Scientist: The target is a BolA-like protein from Saccharomycetaceae: MPSEQSIEQKIKSELPQVYNVIVTDISAGCGQSFDVVVVSNEFESKNKLQRSRLINKILKEDIAQIHAFSCKCYTEAEWSKIVI

The starting design is a 93-residue minibinder: SPALDRLLARLLRMARRTARKMRKLVRKVRRTSSRRLRKKYQRQIQRLFRRALRVLRRGMRYLRRVGSKQAMDYVDQADLMELKMRVMAKQAS

Structure prediction before any mutation:
């Protein structure tokens, strides 16, 4: 069963230069629905579709086990405009 | 649409009120030396965030069903508020 921690760890393992990963179980901890934010400058050369495909590939097996999944992918520059 | 304006105003008002409560608790997490109290405050922050998340998600689901240009703009605004609160909850954990 995927968890906030297992999804975060898998992303960090596959993208070791990632700046930030935020995984939220939006099914109240039932492990059925997750929202993910990934911040990495590896996204600078990628459009929205390419970014989503990268994360979906990493999490293919996890996504198959859950009801719903979404991901927002930002560069560090894009992220700084949102939170800082 | 006045109905959509009222919905967005309610969502943002609730979110701002929740964020204020969360920030006060974050300061308590940073100031306390007790591991037990720190965990208590962290649990309170998570409960506040998840309650707000449910309300925001319900509102955004409704707005997406409406699907007008105005409704989708309002989804983006609510989604940004959710993201800001999610960052705060993560930083406190």
């Amino acid at each position: 069963m995927p968890s906030e921690q297992s999804i975060e760890q898998k992303i960090k393992s596959e993208l070791p230069q990632v700046y930030n990963v935020i995984v939220t179980d939006i099914s109240a901890g039932c492990g059925q629905s997750f929202d993910v934010v990934v911040v990495s400058n590896e996204f600078e050369s990628k459009n929205k579709l390419q970014r989503s495909r990268l994360i979906n590939k990493i999490l293919k097996e996890d996504i198959a086990q859950i009801h719903a999944f979404s991901c927002k992918c930002y560069t560090e520059a894009e992220w700084s405009k949102i939170v800082i | 649409s006045p109905a959509l304006d009222r919905l967005l105003a309610r969502l943002l008002r609730m979110a701002r009120r929740t964020a204020r409560k969360m920030r006060k608790l974050v300061r308590k997490v940073r100031r306390t030396s007790s591991r037990r109290l720190r965990k208590k405050y962290q649990r309170q922050i998570q409960r506040l965030f998840r309650r707000a998340l449910r309300v925001l998600r319900r509102g955004m689901r409704y707005l997406r069903r409406v699907g007008s240009k105005q409704a989708m703009d309002y989804v983006d605004q609510a989604d940004l508020m959710e993201l800001k609160m999610r960052v705060m909850a993560k930083q406190a954990s």

How does it sit on the target?

Colleague: Along binder helix 3, L80, L83 and V87 cover a hydrophobic patch formed by the target's Y74, W79, I82 and V83. Binder D79, R86 and K90 form salt bridges with target K72, D35 and E8, respectively. From helix 2, R50 pairs with target E4 and R57 with target D35. Every structure and binding outcome here is a prediction from a computed model, not a measurement.

Scientist: Binder V87 rests against target W79 and V83. I only have budget for mutations that improve binding. Does V87Y qualify?

Colleague: It doesn't; predicted binding goes down. No reliable pose emerges, but tyrosine may be too bulky for the space beside the target's tryptophan.

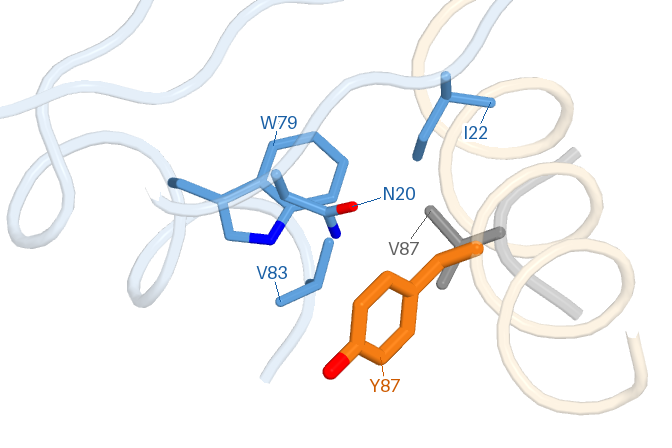
V87Y near target I22, W79 and V83, with the old side chain gray, the new one orange and target residues blue. The close-ups each come from a single predicted structure, whose polar contacts are dashed; the text goes by what most predictions agree on, which may be fewer bonds.

Scientist: Binder R86 touches target I22 and T24 and pairs with D35, though it lies near the positive K72. I propose that R86Q would impair recognition. True?

Colleague: True, recognition is predicted to suffer. The binder's placement becomes uncertain, perhaps because this arrangement depends on a salt bridge that neutral glutamine cannot make.

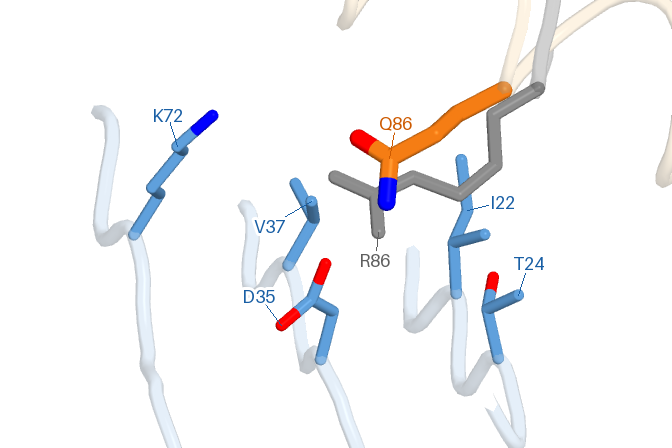
R86Q with target I22, T24, D35 and K72.

Scientist: Binder R57 also pairs with target D35. Would R57H bind more weakly than the working design, or more strongly?

Colleague: More weakly, by prediction, with no dependable pose. Histidine is shorter and mostly uncharged, so it probably cannot sustain that pairing.

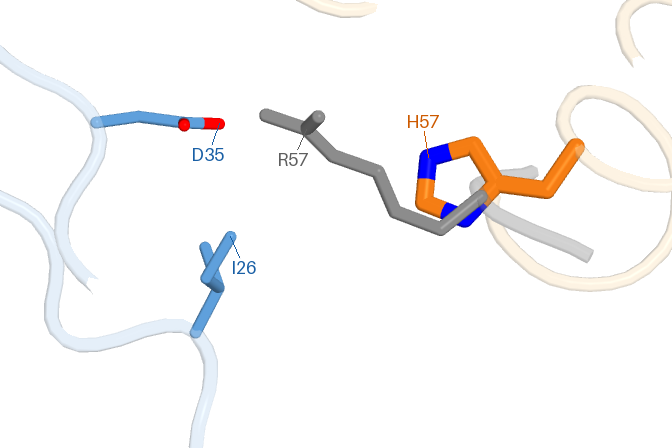
R57H beside target I26 and D35.

Scientist: L53, in binder helix 2, only grazes target I26. Would L53P help or hurt the interaction?

Colleague: Hurt, according to the model, which cannot place the binder with confidence. Proline lacks the backbone hydrogen a helix needs for bonding, so it likely distorts helix 2.

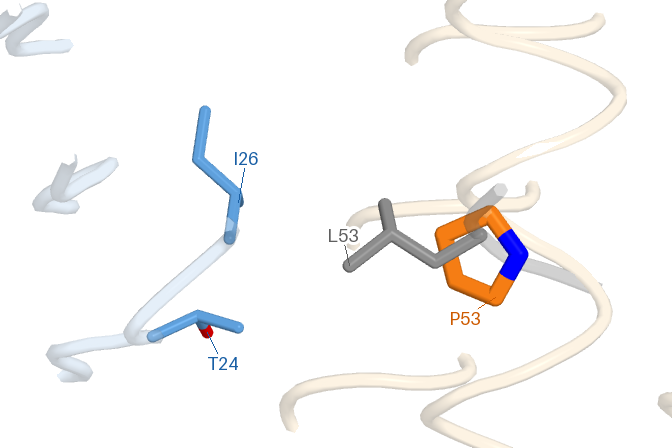
L53P laid onto the working design's pose, near target T24 and I26.

Scientist: A71, in binder helix 3, makes no lasting target contact. Characterise the effect of A71G.

Colleague: Unfavourable: predicted binding suffers, and the pose is unresolved. Contacts don't explain it, though flexible glycine may destabilise the helix.

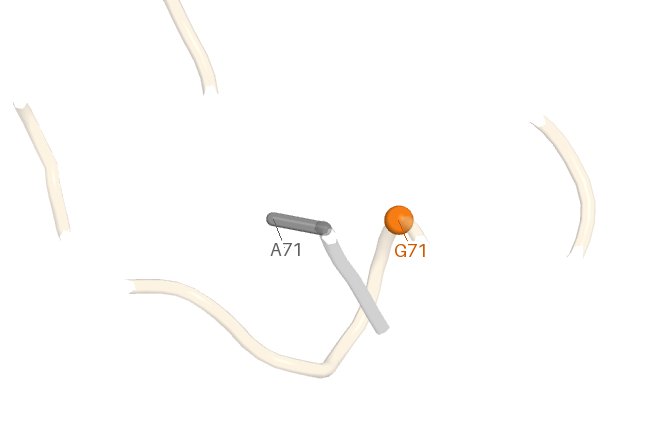
A71G laid onto the working design's pose, with no target residue close enough to draw.

Scientist: Back to binder L53 and its faint contact with target I26. If we make L53F, do we lose affinity?

Colleague: No, predicted affinity is kept. The ring lies against target T24 and I26, and binder R86 gains a hydrogen bond to T24. These additions bring no clear advantage, so leucine stays.

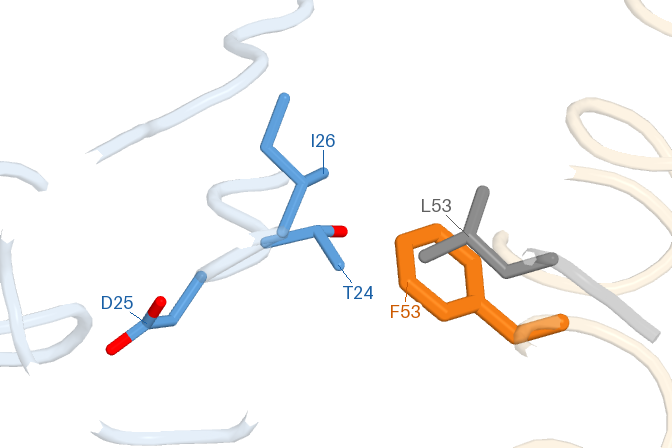
L53F with target T24, D25 and I26.

Scientist: K84, in binder helix 3, brushes target I82. Does K84N earn a place in a budget reserved for improvements?

Colleague: It doesn't; computed binding drops, and no convincing pose appears. So light a contact hardly explains that, but asparagine is both shorter and less suited to a helix.

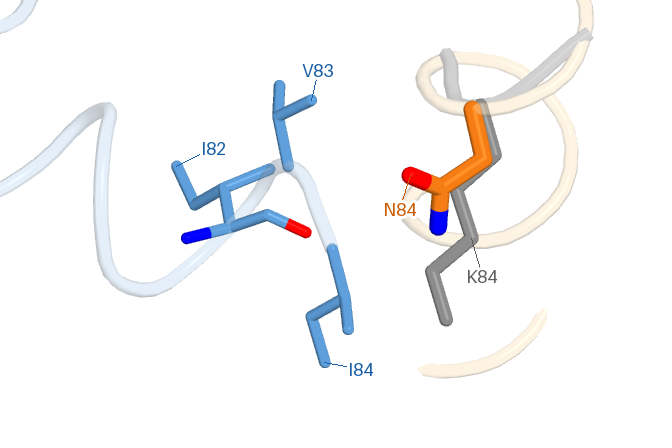
K84N near target I82, V83 and I84.

Scientist: K39, in binder helix 2, has no consistent partner on the target. Is it true that K39R would impair recognition?

Colleague: Not true; modelled recognition stays steady. Arginine keeps the charge and finds no regular partner either, so the working design is unchanged.

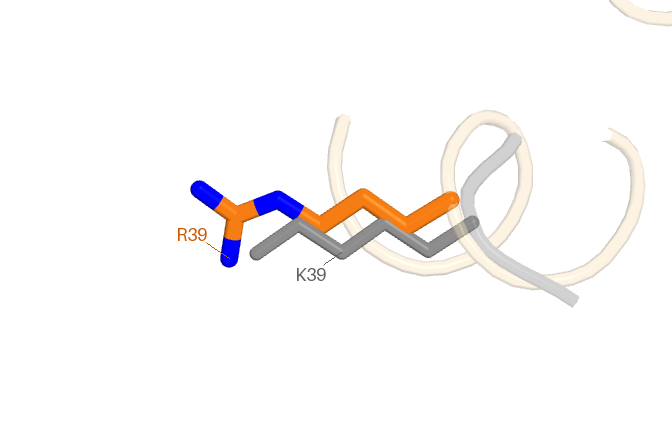
K39R, with no target residue near enough to show.

Scientist: Binder R50 pairs with target E4 and hydrogen-bonds to the backbone of D25. Would R50W bind more weakly or more strongly?

Colleague: Probably neither; the predictions are roughly equal. Tryptophan trades those polar contacts for packing against target I26, which may compensate. It is not carried forward.

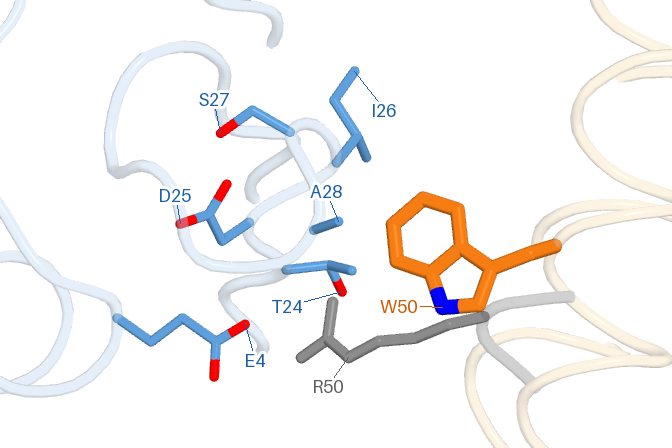
R50W with target E4, D25 and I26.

Scientist: F49, in binder helix 2, just reaches target T24. Would F49D help or hurt?

Colleague: It is expected to hurt, and leaves no trustworthy pose. Phenylalanine may support the binder's own packing, a job for which charged aspartate is poorly suited.

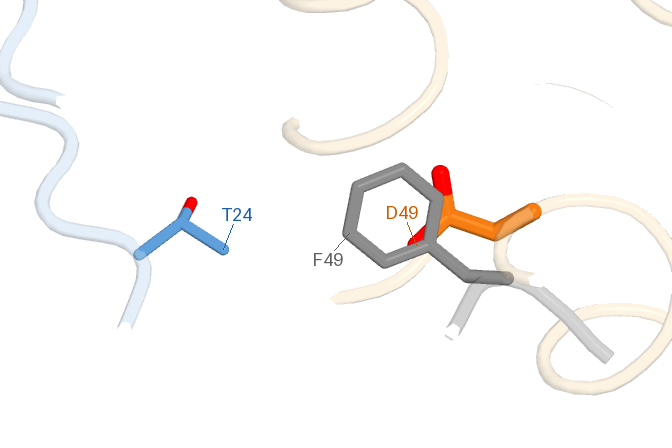
F49D beside target T24.

Scientist: Binder R50 still holds target E4 and the D25 backbone. How would you characterise R50H?

Colleague: Favourable: predicted binding improves, and R50H enters the working design. Histidine gives up both interactions and only skims target D25, so the contacts don't account for the gain.

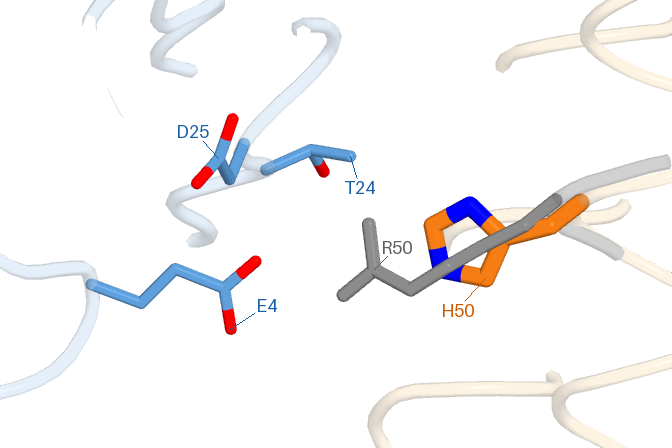
R50H with target E4, T24 and D25.

Scientist: In this design, binder R57 leans on target I26 as well as pairing with D35. If we make R57H now, do we lose affinity?

Colleague: Yes, predicted affinity falls, and the pose is again uncertain. This arrangement still seems to need arginine's reach and charge.

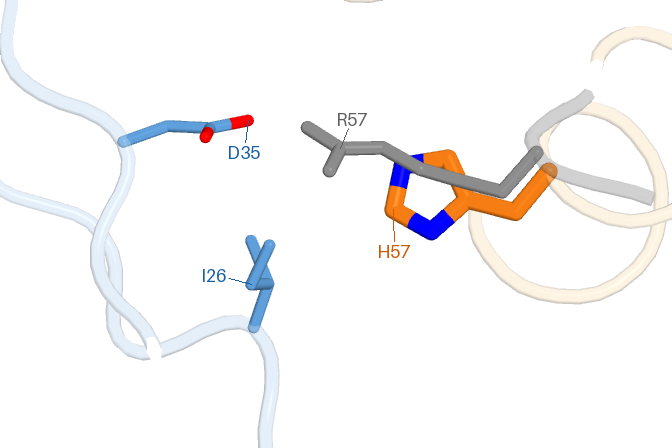
R57H in the R50H design, near target I26 and D35.

Scientist: Binder R86 now hydrogen-bonds to target T24, while still touching I22, pairing with D35 and lying near K72. Does R86L qualify for my budget?

Colleague: It doesn't; modelled binding declines, with no settled placement. Leucine could offer packing, but its side chain makes neither a salt bridge nor a hydrogen bond, which suggests that polar contacts matter here.

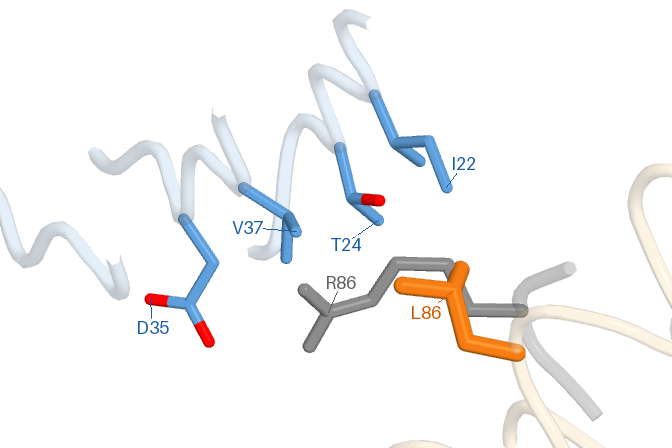
R86L with target I22, T24, D35 and V37.

Scientist: Binder L83 sits against target Y74, W79 and I82. Suppose I say L83A would impair recognition. True?

Colleague: Not true; predicted recognition improves greatly, making R50H/L83A the working design. Alanine still touches target Y74 and W79, and the pose shifts. Binder helix 1 now engages: R16 hydrogen-bonds to the backbone of target V83, and both R16 and A19 meet target I84. Binder F49, R57 and R86 lose their packing against target T24, I26 and I22, respectively. The smaller side chain probably lets the binder settle into a position that leucine obstructs.

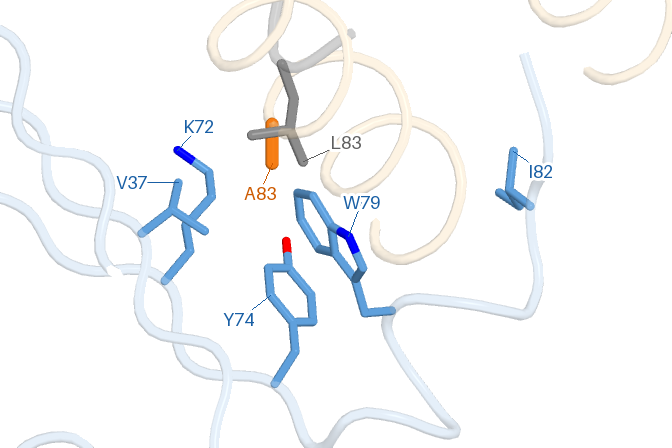
L83A among target V37, Y74, W79 and I82.

Scientist: In the shifted pose, binder R86 lies against target D35 and keeps their salt bridge. Would R86Q be weaker or stronger than the working design?

Colleague: Stronger, the prediction says, so it is carried forward. Glutamine hydrogen-bonds to target T24 and the backbone of D35. The same mutation fares worse in the starting design, so the shift has plausibly brought these partners within reach of a shorter side chain.

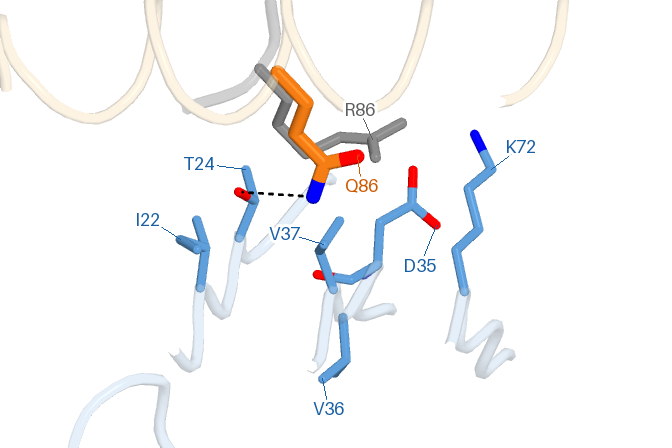
R86Q in the R50H/L83A design, with target T24, D35 and K72.

Scientist: Binder A83 contacts target Y74 and W79. Would A83V help or hurt?

Colleague: Hurt, and by a large predicted margin, so alanine stays. Valine touches target V37 and K72 as well as both rings, and the pose shifts. Binder H50 and L53 meet target I26, and R57 regains its bridge to target D35, but R16 and A19 lose their hold on the target's V83 and I84. As with leucine, extra bulk seems to prevent the seating that engages helix 1.

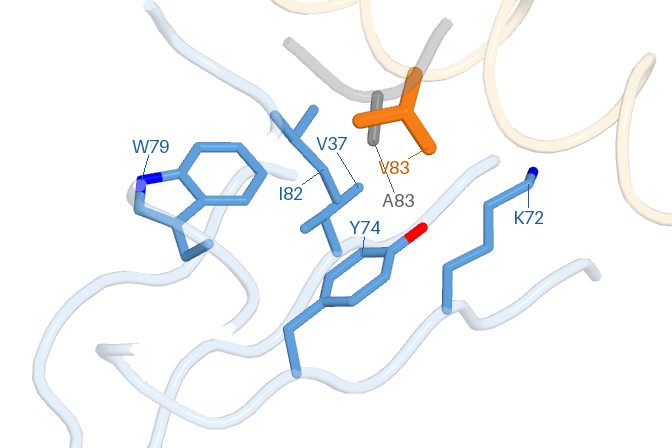
A83V among target V37, K72, Y74 and W79.

Scientist: Binder R16 bonds to the backbone of target V83 and rests on I84. Characterise the effect of R16L.

Colleague: Neutral: computed binding is essentially unaltered, and arginine stays. Leucine makes only glancing contact with those two residues, so that particular hydrogen bond appears dispensable.

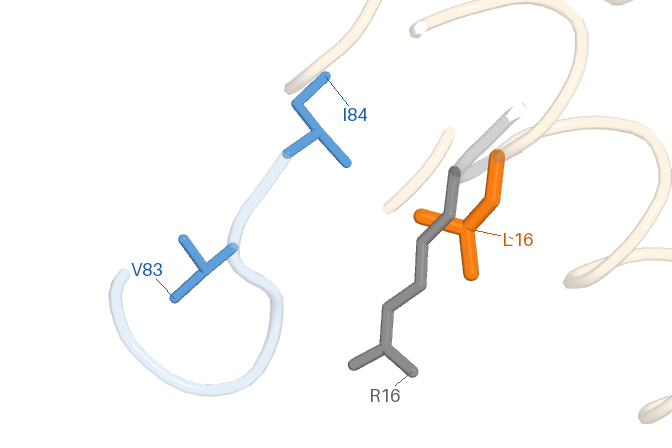
R16L near target V83 and I84.

Scientist: Binder L53 now has no persistent target contact. If we make L53K, do we lose affinity?

Colleague: No, we are predicted to gain it, and L53K is kept. Lysine forms a salt bridge with target D35, and binder A83 picks up target V37. Like charges also draw near, binder R57 to target K72 and binder E82 to target D35, but the new contacts apparently outweigh them.

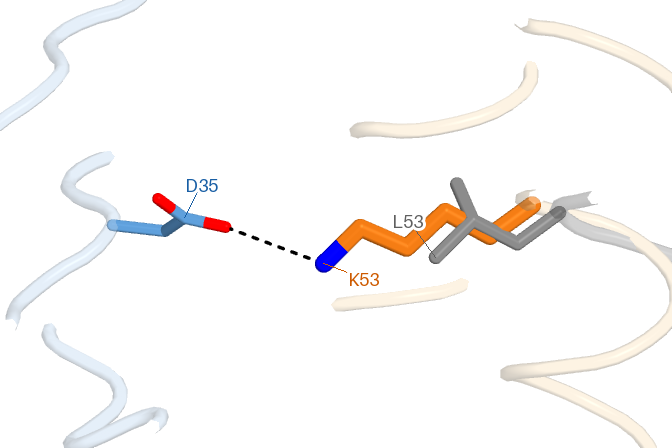
L53K beside target D35.

Scientist: Which design comes out best overall?

Colleague: R50H/L53K/L83A/R86Q, with a confidently modelled interface and far better predicted binding than the start: SPALDRLLARLLRMARRTARKMRKLVRKVRRTSSRRLRKKYQRQIQRLFHRAKRVLRRGMRYLRRVGSKQAMDYVDQADLMEAKMQVMAKQAS

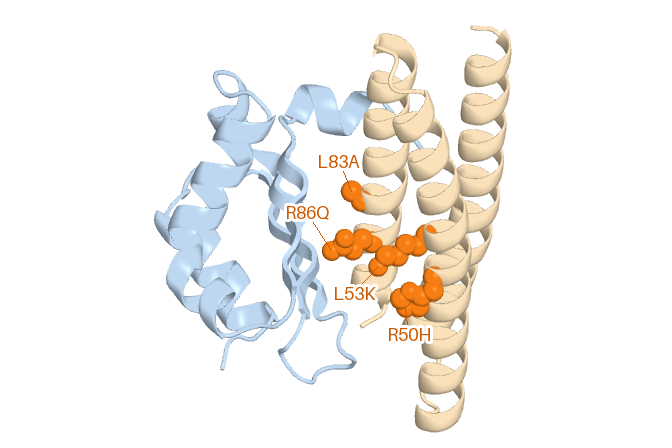
The final complex, with the target pale blue, the binder pale orange and the side chains of R50H/L53K/L83A/R86Q as orange spheres.

Scientist: So what does this target want from a binder?

Colleague: The predictions favour a closely fitted hydrophobic face on binder helix 3. Position 83 does best with a small alanine against target V37, Y74 and W79. Beside it, binder L80 covers target Y74, W79 and I82, while V87 meets target I22 and W79. The target's tail is held by binder K84 and by R16, A19 and R23 on helix 1, through packing and hydrogen bonds to its backbone, although position 16 tolerates leucine.

Around that face, they favour polar side chains matched to the pose. With alanine at 83, that means glutamine at 86 for target T24 and the D35 backbone, and lysine at 53 for the charge of D35. Binder D76 pairs with target K48, D79 and E82 with target K72, and K90 with target E4, though no mutation tests these. Histidine is preferred at 50, for reasons the contacts leave open.

They disfavour extra bulk at 83, tyrosine at 87, leucine at 86, and proline or glycine at the helical sites tried. In the earlier pose, they also disfavour aspartate at 49, histidine at 57 and asparagine at 84. More contacts need not mean better predicted binding, and a mutation that fares poorly in one pose can deserve another look once the binder moves.